Engineer: The target is an HD domain-containing protein from Bacillota. Where does our 92-residue minibinder sit?

Analyst: Against a patch of helices and neighboring loops rich in arginine and lysine. All structures and binding effects here are computed, not measured.

Engineer: The target sequence is: MERINKILIHLKYIDYLNRNFESEKTRVFCHHDLRHAIDVSRVAYILALEENLNIKKDLIYAAGLLHDIGRWQEYLTGMDHALISAQFAPEILKSCGFTPSEENIICCAIRNHRKERAQNMSLDRILYRSDKLSRPCNECLAIHQCKRFSPREKPKLHY

The starting binder, our first baseline, is: GRFTPRQRRALRAFRRKLAALAARRREFLYTRPDTDGESGEANDEEFNRGVRRAFNELLAALRGDMDEDIRALLRAYKRHYRYNNGIELDFQ

Predicted complex (target, then binder):
């Protein structure tokens, strides 16, 4: 986890998360903040353990922490935040000691995380699923406005 | 400068259309709980169609007025949208 802790203090990582926060200040639904990124990482790791996948913990956590770092660009320009996040991630990953091979694996998962049909690798699949499973809907103040739920449907805790 | 008055007018119109598309997508992102599921894919497609349309209108506005400087800029837009949005703009 040493490399993961380097990501958390990386000046660009902090800057991108701050830009995401500013872009989502008035959003009433789920925010894409550090808590979300950590929840996604943890749920993805749990999925990897349950499925007996041989993926390094650091790769899973790096993908989870970095998957939304381009969201502020999506608000500004309409660009796809999955593609933008995958473009921003290599500089941070290299600075934190990840190899080019590890960067490629992580960036592929980030690039594909919005679409189930884009899944090519085990990391792609568990990142996609964990992103959907990590939403804190039990605490959501806007749940009655959320189109993810039918009128009588209650949120379920999955992980 | 580097571009004729006609070319500059066409580029300004194109940039205004892109800004309007970004603003419509931003409204979707603020007002919807799920921006990455089926509705997110539909919004992606709407944005992408809009960009293609705006670019085709730019090409039409530039007909008969394409020097190498404007062609280089159009190729840069093609690369930009392919890389950042997965959009293939129709320009050689």
């Amino acid at each position: 986890m040493e490399r993961i802790n380097k990501i958390l203090i990386h000046l660009k990582y902090i800057d991108y998360l701050n830009r995401n926060f500013e872009s989502e200040k008035t959003r009433v639904f789920c925010h894409h903040d550090l808590r979300h990124a950590i929840d996604v990482s943890r749920v993805a790791y749990i999925l990897a353990l349950e499925e007996n996948l041989n993926i390094k913990k650091d790769l899973i956590y790096a993908a989870g922490l970095l998957h939304d770092i381009g969201r502020w660009q999506e608000y500004l320009t309409g660009m796809d935040h999955a593609l933008i996040s995958a473009q921003f991630a290599p500089e941070i990953l290299k600075s934190c000691g990840f190899t080019p091979s590890e960067e490629n694996i992580i960036c592929c998962a980030i690039r594909n995380h919005r679409k189930e049909r884009a899944q090519n690798m085990s990391l792609d699949r568990i990142l996609y699923r964990s992103d959907k499973l990590s939403r804190p809907c039990n605490e959501c103040l806007a749940i009655h406005q959320c189109k993810r739920f039918s009128p009588r449907e209650k949120p379920k805790l999955h992980y | 400068g580097r571009f004729t008055p006609r070319q500059r007018r066409a580029l300004r119109a194109f940039r205004r259309k892109l800004a309007a598309l970004a603003a419509r997508r931003r409204e979707f992102l603020y007002t919807r709980p799920d921006t990455d599921g089926e509705s997110g894919e539909a919004n992606d497609e709407e944005f992408n169609r809009g960009v293609r349309r705006a670019f085709n209108e730019l090409l039409a506005a530039l007909r008969g007025d394409m020097d190498e400087d404007i062609r280089a800029l159009l190729r840069a837009y093609k690369r930009h949208y392919r890389y950042n949005n997965g959009i293939e703009l129709d320009f050689q």

Rate binder tyrosine 30 to serine as positive, negative, or null for affinity.

Analyst: Null, by prediction. In helix 1, Tyr30 packs against target Tyr75 and hydrogen-bonds to the target's Ser23 backbone. Serine only grazes target Arg27 and Tyr75, so the tyrosine seems dispensable. The baseline stays.

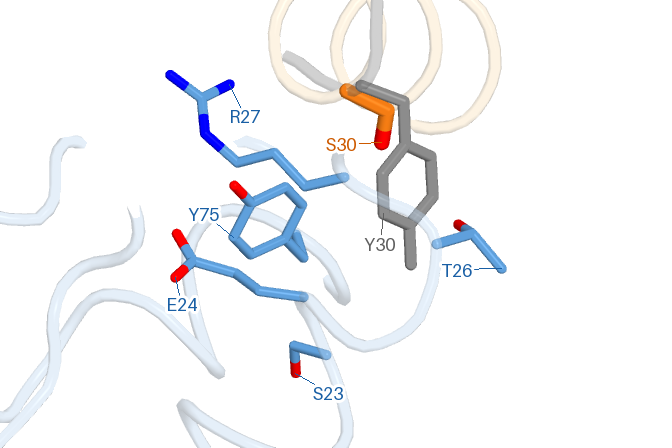
Tyrosine 30 to serine, with the old side chain gray, the new one orange, and target residues including Ser23, Arg27 and Tyr75 blue. These views use one predicted model apiece and draw its polar contacts as dashes; only those that persist from model to model count as bonds in the text.

Engineer: What does asparagine 85 to alanine do to binding?

Analyst: It strengthens predicted binding and joins the baseline. This helix 3 position gives up a hydrogen bond to the target's Gly78 backbone and most of its contact with target Met79, while binder Tyr81 settles against that methionine. A smaller residue may let the helix fit better.

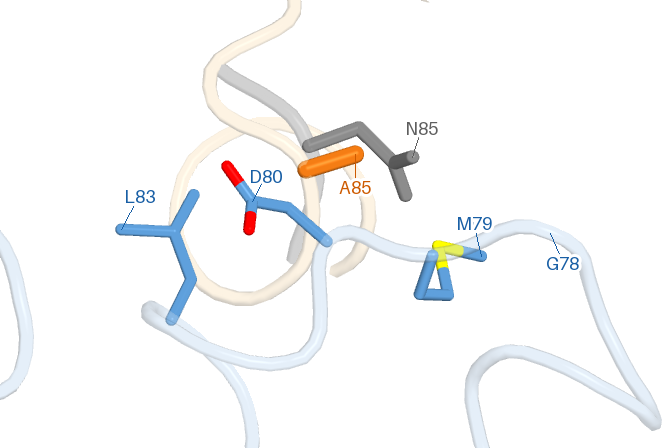
Asparagine 85 to alanine, near target Gly78, Met79, Asp80 and Leu83.

Engineer: Quick check on histidine 80 to glutamate: gain, loss, or wash?

Analyst: A predicted gain, and it carries forward. Both residues lie against target Met79 from helix 3, and binder Ala85 now packs there too. The contacts offer little further explanation.

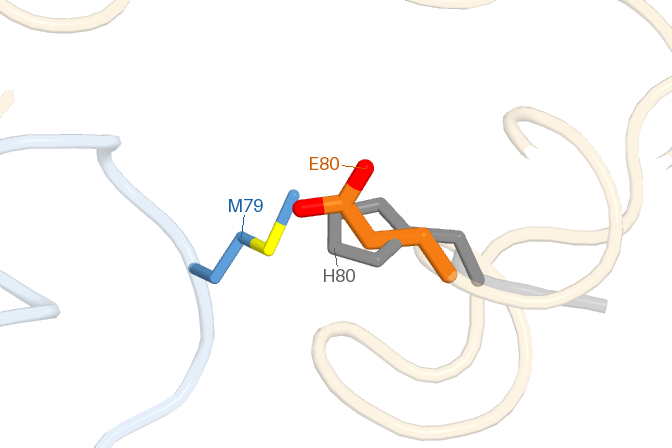
Histidine 80 to glutamate, beside target Met79.

Engineer: Do alanine 22 to lysine and arginine 26 to leucine together make it bind better?

Analyst: No, it is predicted to bind far worse. In helix 1, position 22 still meets target Thr77, while position 26 keeps touching target Tyr75 but loses the hydrogen bond to its backbone. Binder Glu80 and Asn84 also lose contacts. This step cannot divide the blame.

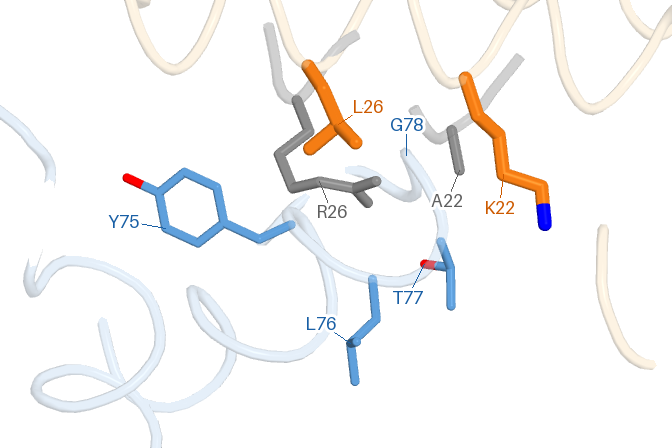
Alanine 22 to lysine and arginine 26 to leucine, along target Tyr75 through Gly78.

Engineer: Does tyrosine 81 to methionine strengthen binding?

Analyst: No, modelled binding gets weaker. Methionine still reaches target Met79, but binder Glu80 and Asn84 come away from it. Asn84 also trades its backbone hydrogen bond with target Asp80 for a bond to target Gln87. The ring may help position its neighbors.

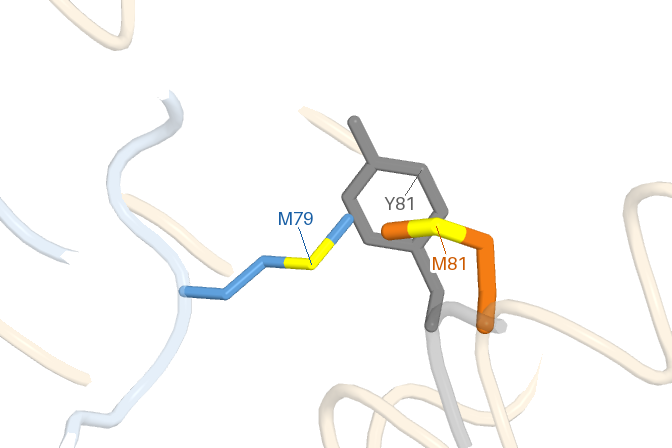
Tyrosine 81 to methionine, beside target Met79.

Engineer: How does arginine 26 to leucine alone compare with the baseline?

Analyst: Its predicted affinity falls short. Leucine rests on target Tyr75, but its side chain cannot donate arginine's hydrogen bond to that backbone. The loss is smaller than with the pair, suggesting that binder Lys22 adds harm there.

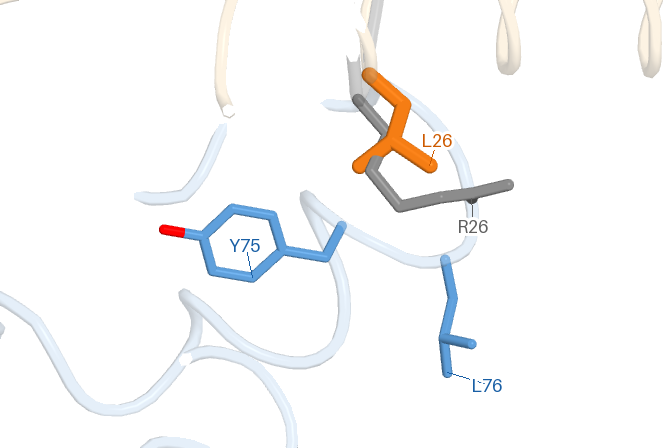
Arginine 26 to leucine, near target Tyr75 and Leu76.

Engineer: Rate tyrosine 30 to arginine plus proline 33 to arginine: positive, negative, or null?

Analyst: Negative, the predictions say. Arg30 leaves target Tyr75 for backbone hydrogen bonds with target Thr26 and Val28. In the binder's loop, Arg33 keeps proline's contacts with target Phe29 and Cys146 and adds hydrogen bonds, but sits near target Arg135 and Arg148. Repulsion may outweigh the new bonds, though neither change is isolated.

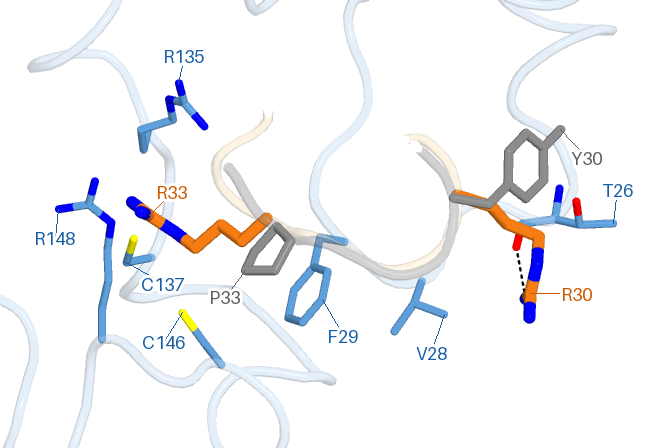
Tyrosine 30 to arginine and proline 33 to arginine, with target Thr26, Phe29, Arg135 and Arg148.

Engineer: What does tyrosine 81 to arginine do?

Analyst: It weakens computed binding. Arginine hardly reaches target Met79, binder Glu80 loses that contact, and binder Asn84 loses its backbone bond to target Asp80. As with methionine, a flexible chain seems a poor substitute for the ring.

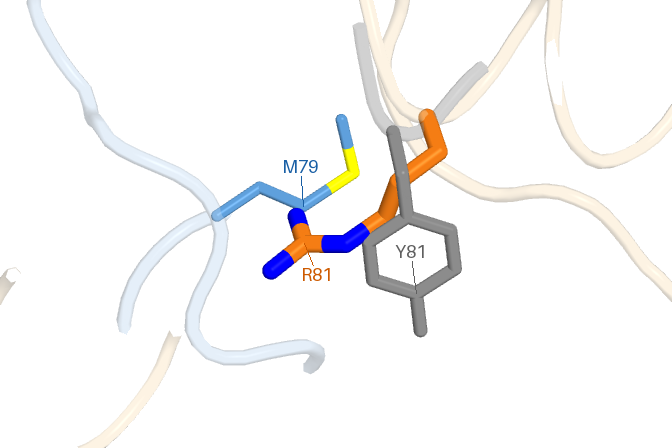
Tyrosine 81 to arginine, beside target Met79.

Engineer: Arginine 26 to tryptophan with aspartate 44 to tyrosine: gain, loss, or wash?

Analyst: A large predicted loss. In the baseline, Arg26 bonds to the target's Tyr75 backbone, and Asp44, in helix 2, forms a salt bridge with target Arg114. Removing both plausibly hurts, but the variant cannot be placed reliably, so its contacts are unknown.

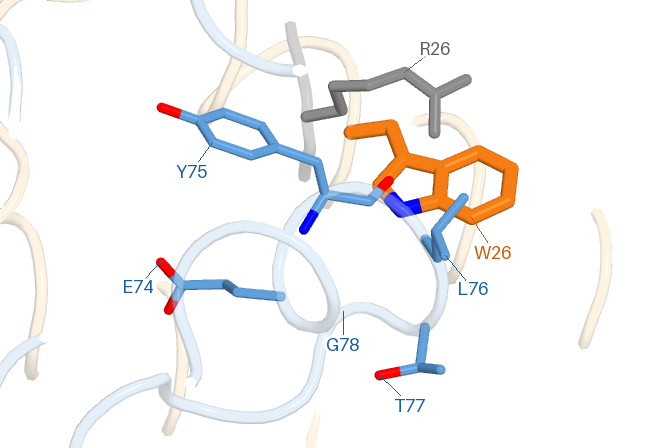
Arginine 26 to tryptophan, with target Glu74 through Gly78.

Engineer: Quick question: does arginine 82 to glutamine make it bind better?

Analyst: No, predicted binding stays about the same, and the baseline keeps arginine. Neither residue at this helix 3 position makes lasting contact with the target.

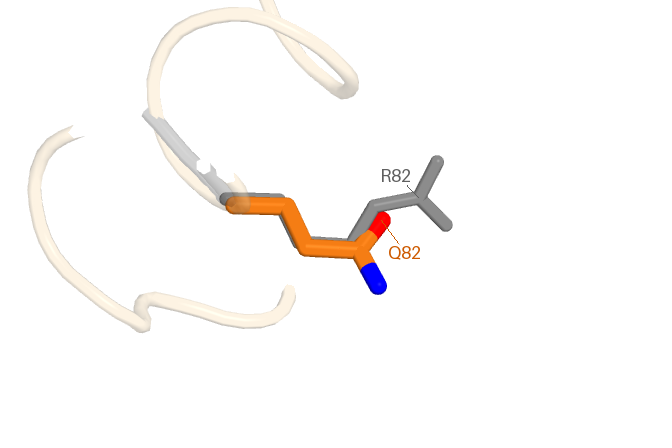
Arginine 82 to glutamine, with no target residue close enough to draw.

Engineer: Does alanine 85 to tyrosine strengthen binding?

Analyst: No, it is expected to weaken. Tyrosine keeps contact with target Met79, adds Gly78 and hydrogen-bonds to the target's Thr77 backbone. Other hydrogen bonds appear too, but binder Ala22, Tyr30 and Phe47 each lose packing. Bulk here may unseat other parts of the interface.

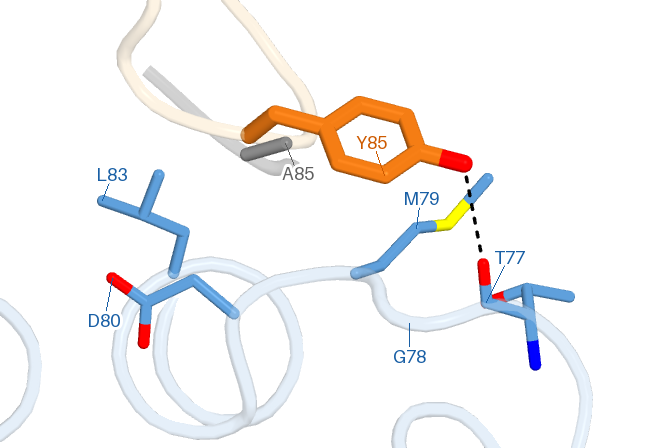
Alanine 85 to tyrosine, near target Thr77, Gly78 and Met79.

Engineer: How does tyrosine 30 to leucine plus arginine 32 to histidine compare with the baseline?

Analyst: It is predicted to outperform the baseline, and replaces it. Leucine preserves the packing against target Arg27 and Tyr75 without the bond to target Ser23. In the loop, binder His32 keeps the backbone bond to target Arg27 while removing a positive charge near target Lys147. Binder Asp34 swaps a salt bridge with target Arg135 for one with Arg27 and bonds to the target's own His32. Less repulsion may help, but the credit belongs to the pair.

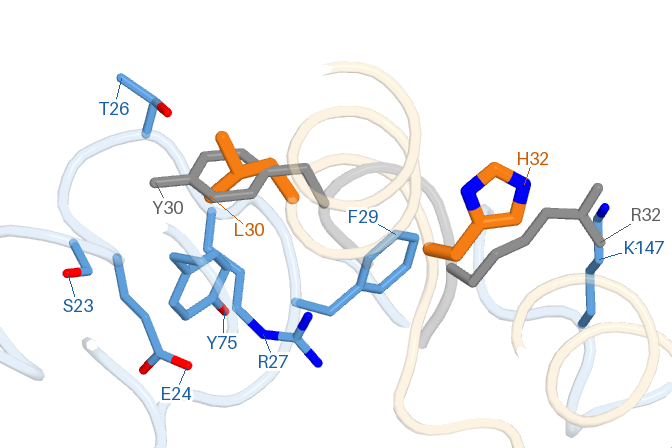
Tyrosine 30 to leucine and arginine 32 to histidine, with target Arg27, Tyr75 and Lys147.

Engineer: Rate threonine 35 to aspartate with tyrosine 83 to valine.

Analyst: Positive for predicted affinity, so both carry forward. Loop residue Thr35 has no stable partner, whereas aspartate forms salt bridges with target Lys132 and Arg135, although binder Asp36 loses its bridge to the latter. In helix 3, valine sits against target Gln87, which tyrosine only brushes. Either change or both could be responsible.

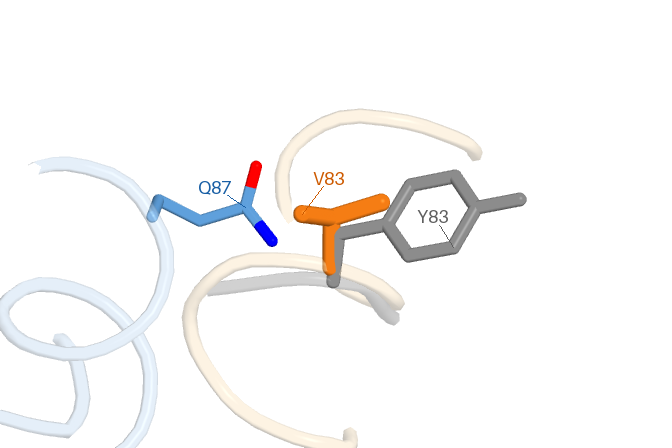
Tyrosine 83 to valine, beside target Gln87.

Engineer: What do alanine 22 to tyrosine and aspartate 44 to tryptophan do?

Analyst: They weaken modelled binding. Tyr22 reaches target Leu76 as well as Thr77, but Trp44 forfeits the salt bridge to target Arg114 and only skims target Gly78. The lost charge pair is a plausible cause, though this step does not isolate it.

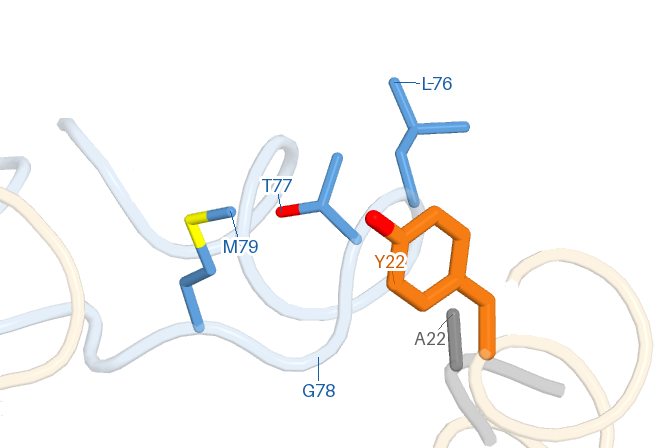
Alanine 22 to tyrosine, along target Leu76 through Met79.

Engineer: Threonine 31 to methionine with aspartate 34 to tyrosine: gain, loss, or wash?

Analyst: A predicted loss. Position 31, ending helix 1, only grazes target Phe29 either way. Tyr34 leans on target Arg148 but gives up aspartate's salt bridges to target Arg27 and Arg71 and its hydrogen bond to target His32. That basic patch probably prefers an acid.

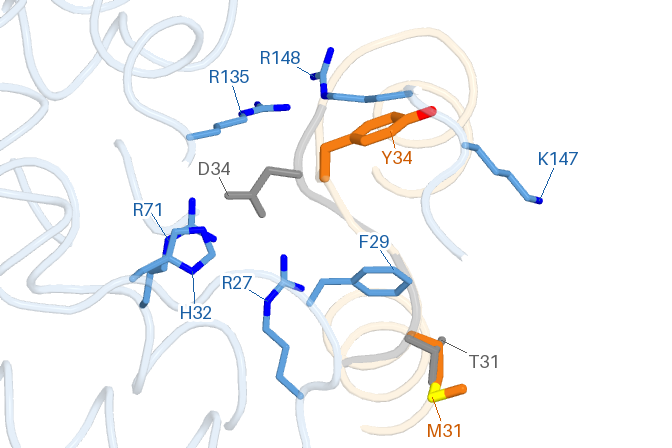
Threonine 31 to methionine and aspartate 34 to tyrosine, with target Arg27, Phe29, Arg71 and Arg148.

Engineer: Which design ranks best overall?

Analyst: The one carrying Leu30, His32, Asp35, Glu80, Val83 and Ala85. It ranks far above the start, with a confidently predicted interface.

Its sequence is: GRFTPRQRRALRAFRRKLAALAARRREFLLTHPDDDGESGEANDEEFNRGVRRAFNELLAALRGDMDEDIRALLRAYKREYRVNAGIELDFQ

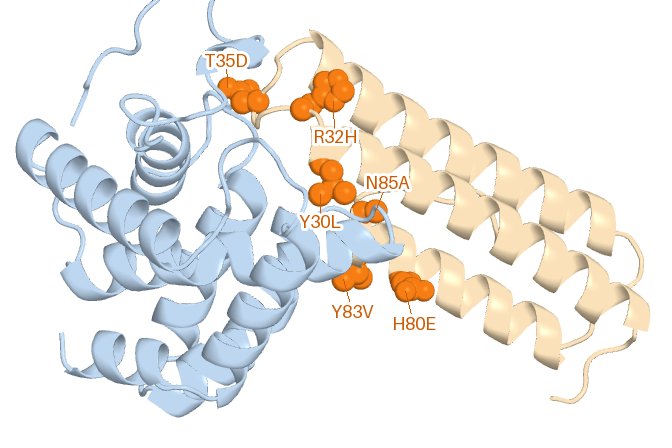
The final complex, with the target pale blue, the binder pale orange, and side chains that differ from the start as orange spheres.

Engineer: What does this target want from a binder?

Analyst: The predictions favor acids facing its basic residues: binder Asp34 for target Arg27 and Arg71, Asp35 for target Lys132 and Arg135, and Asp44 for target Arg114. Along helix 1, the favored design pairs Arg25 with target Glu74 and sets Arg26, Leu29 and Leu30 against target Tyr75. Around target Met79, the predictions favor binder Glu80, an aromatic Tyr81 and a small Ala85, with Asn84 bonded to the target's Asp80 backbone and Val83 against target Gln87.

They disfavor leucine at binder position 26, flexible chains at 81 and bulk at 85. Less certainly, because the evidence comes from paired changes, they disfavor arginines in the binder's loop, large residues at 22, and aromatic rings in place of the salt-bridging aspartates.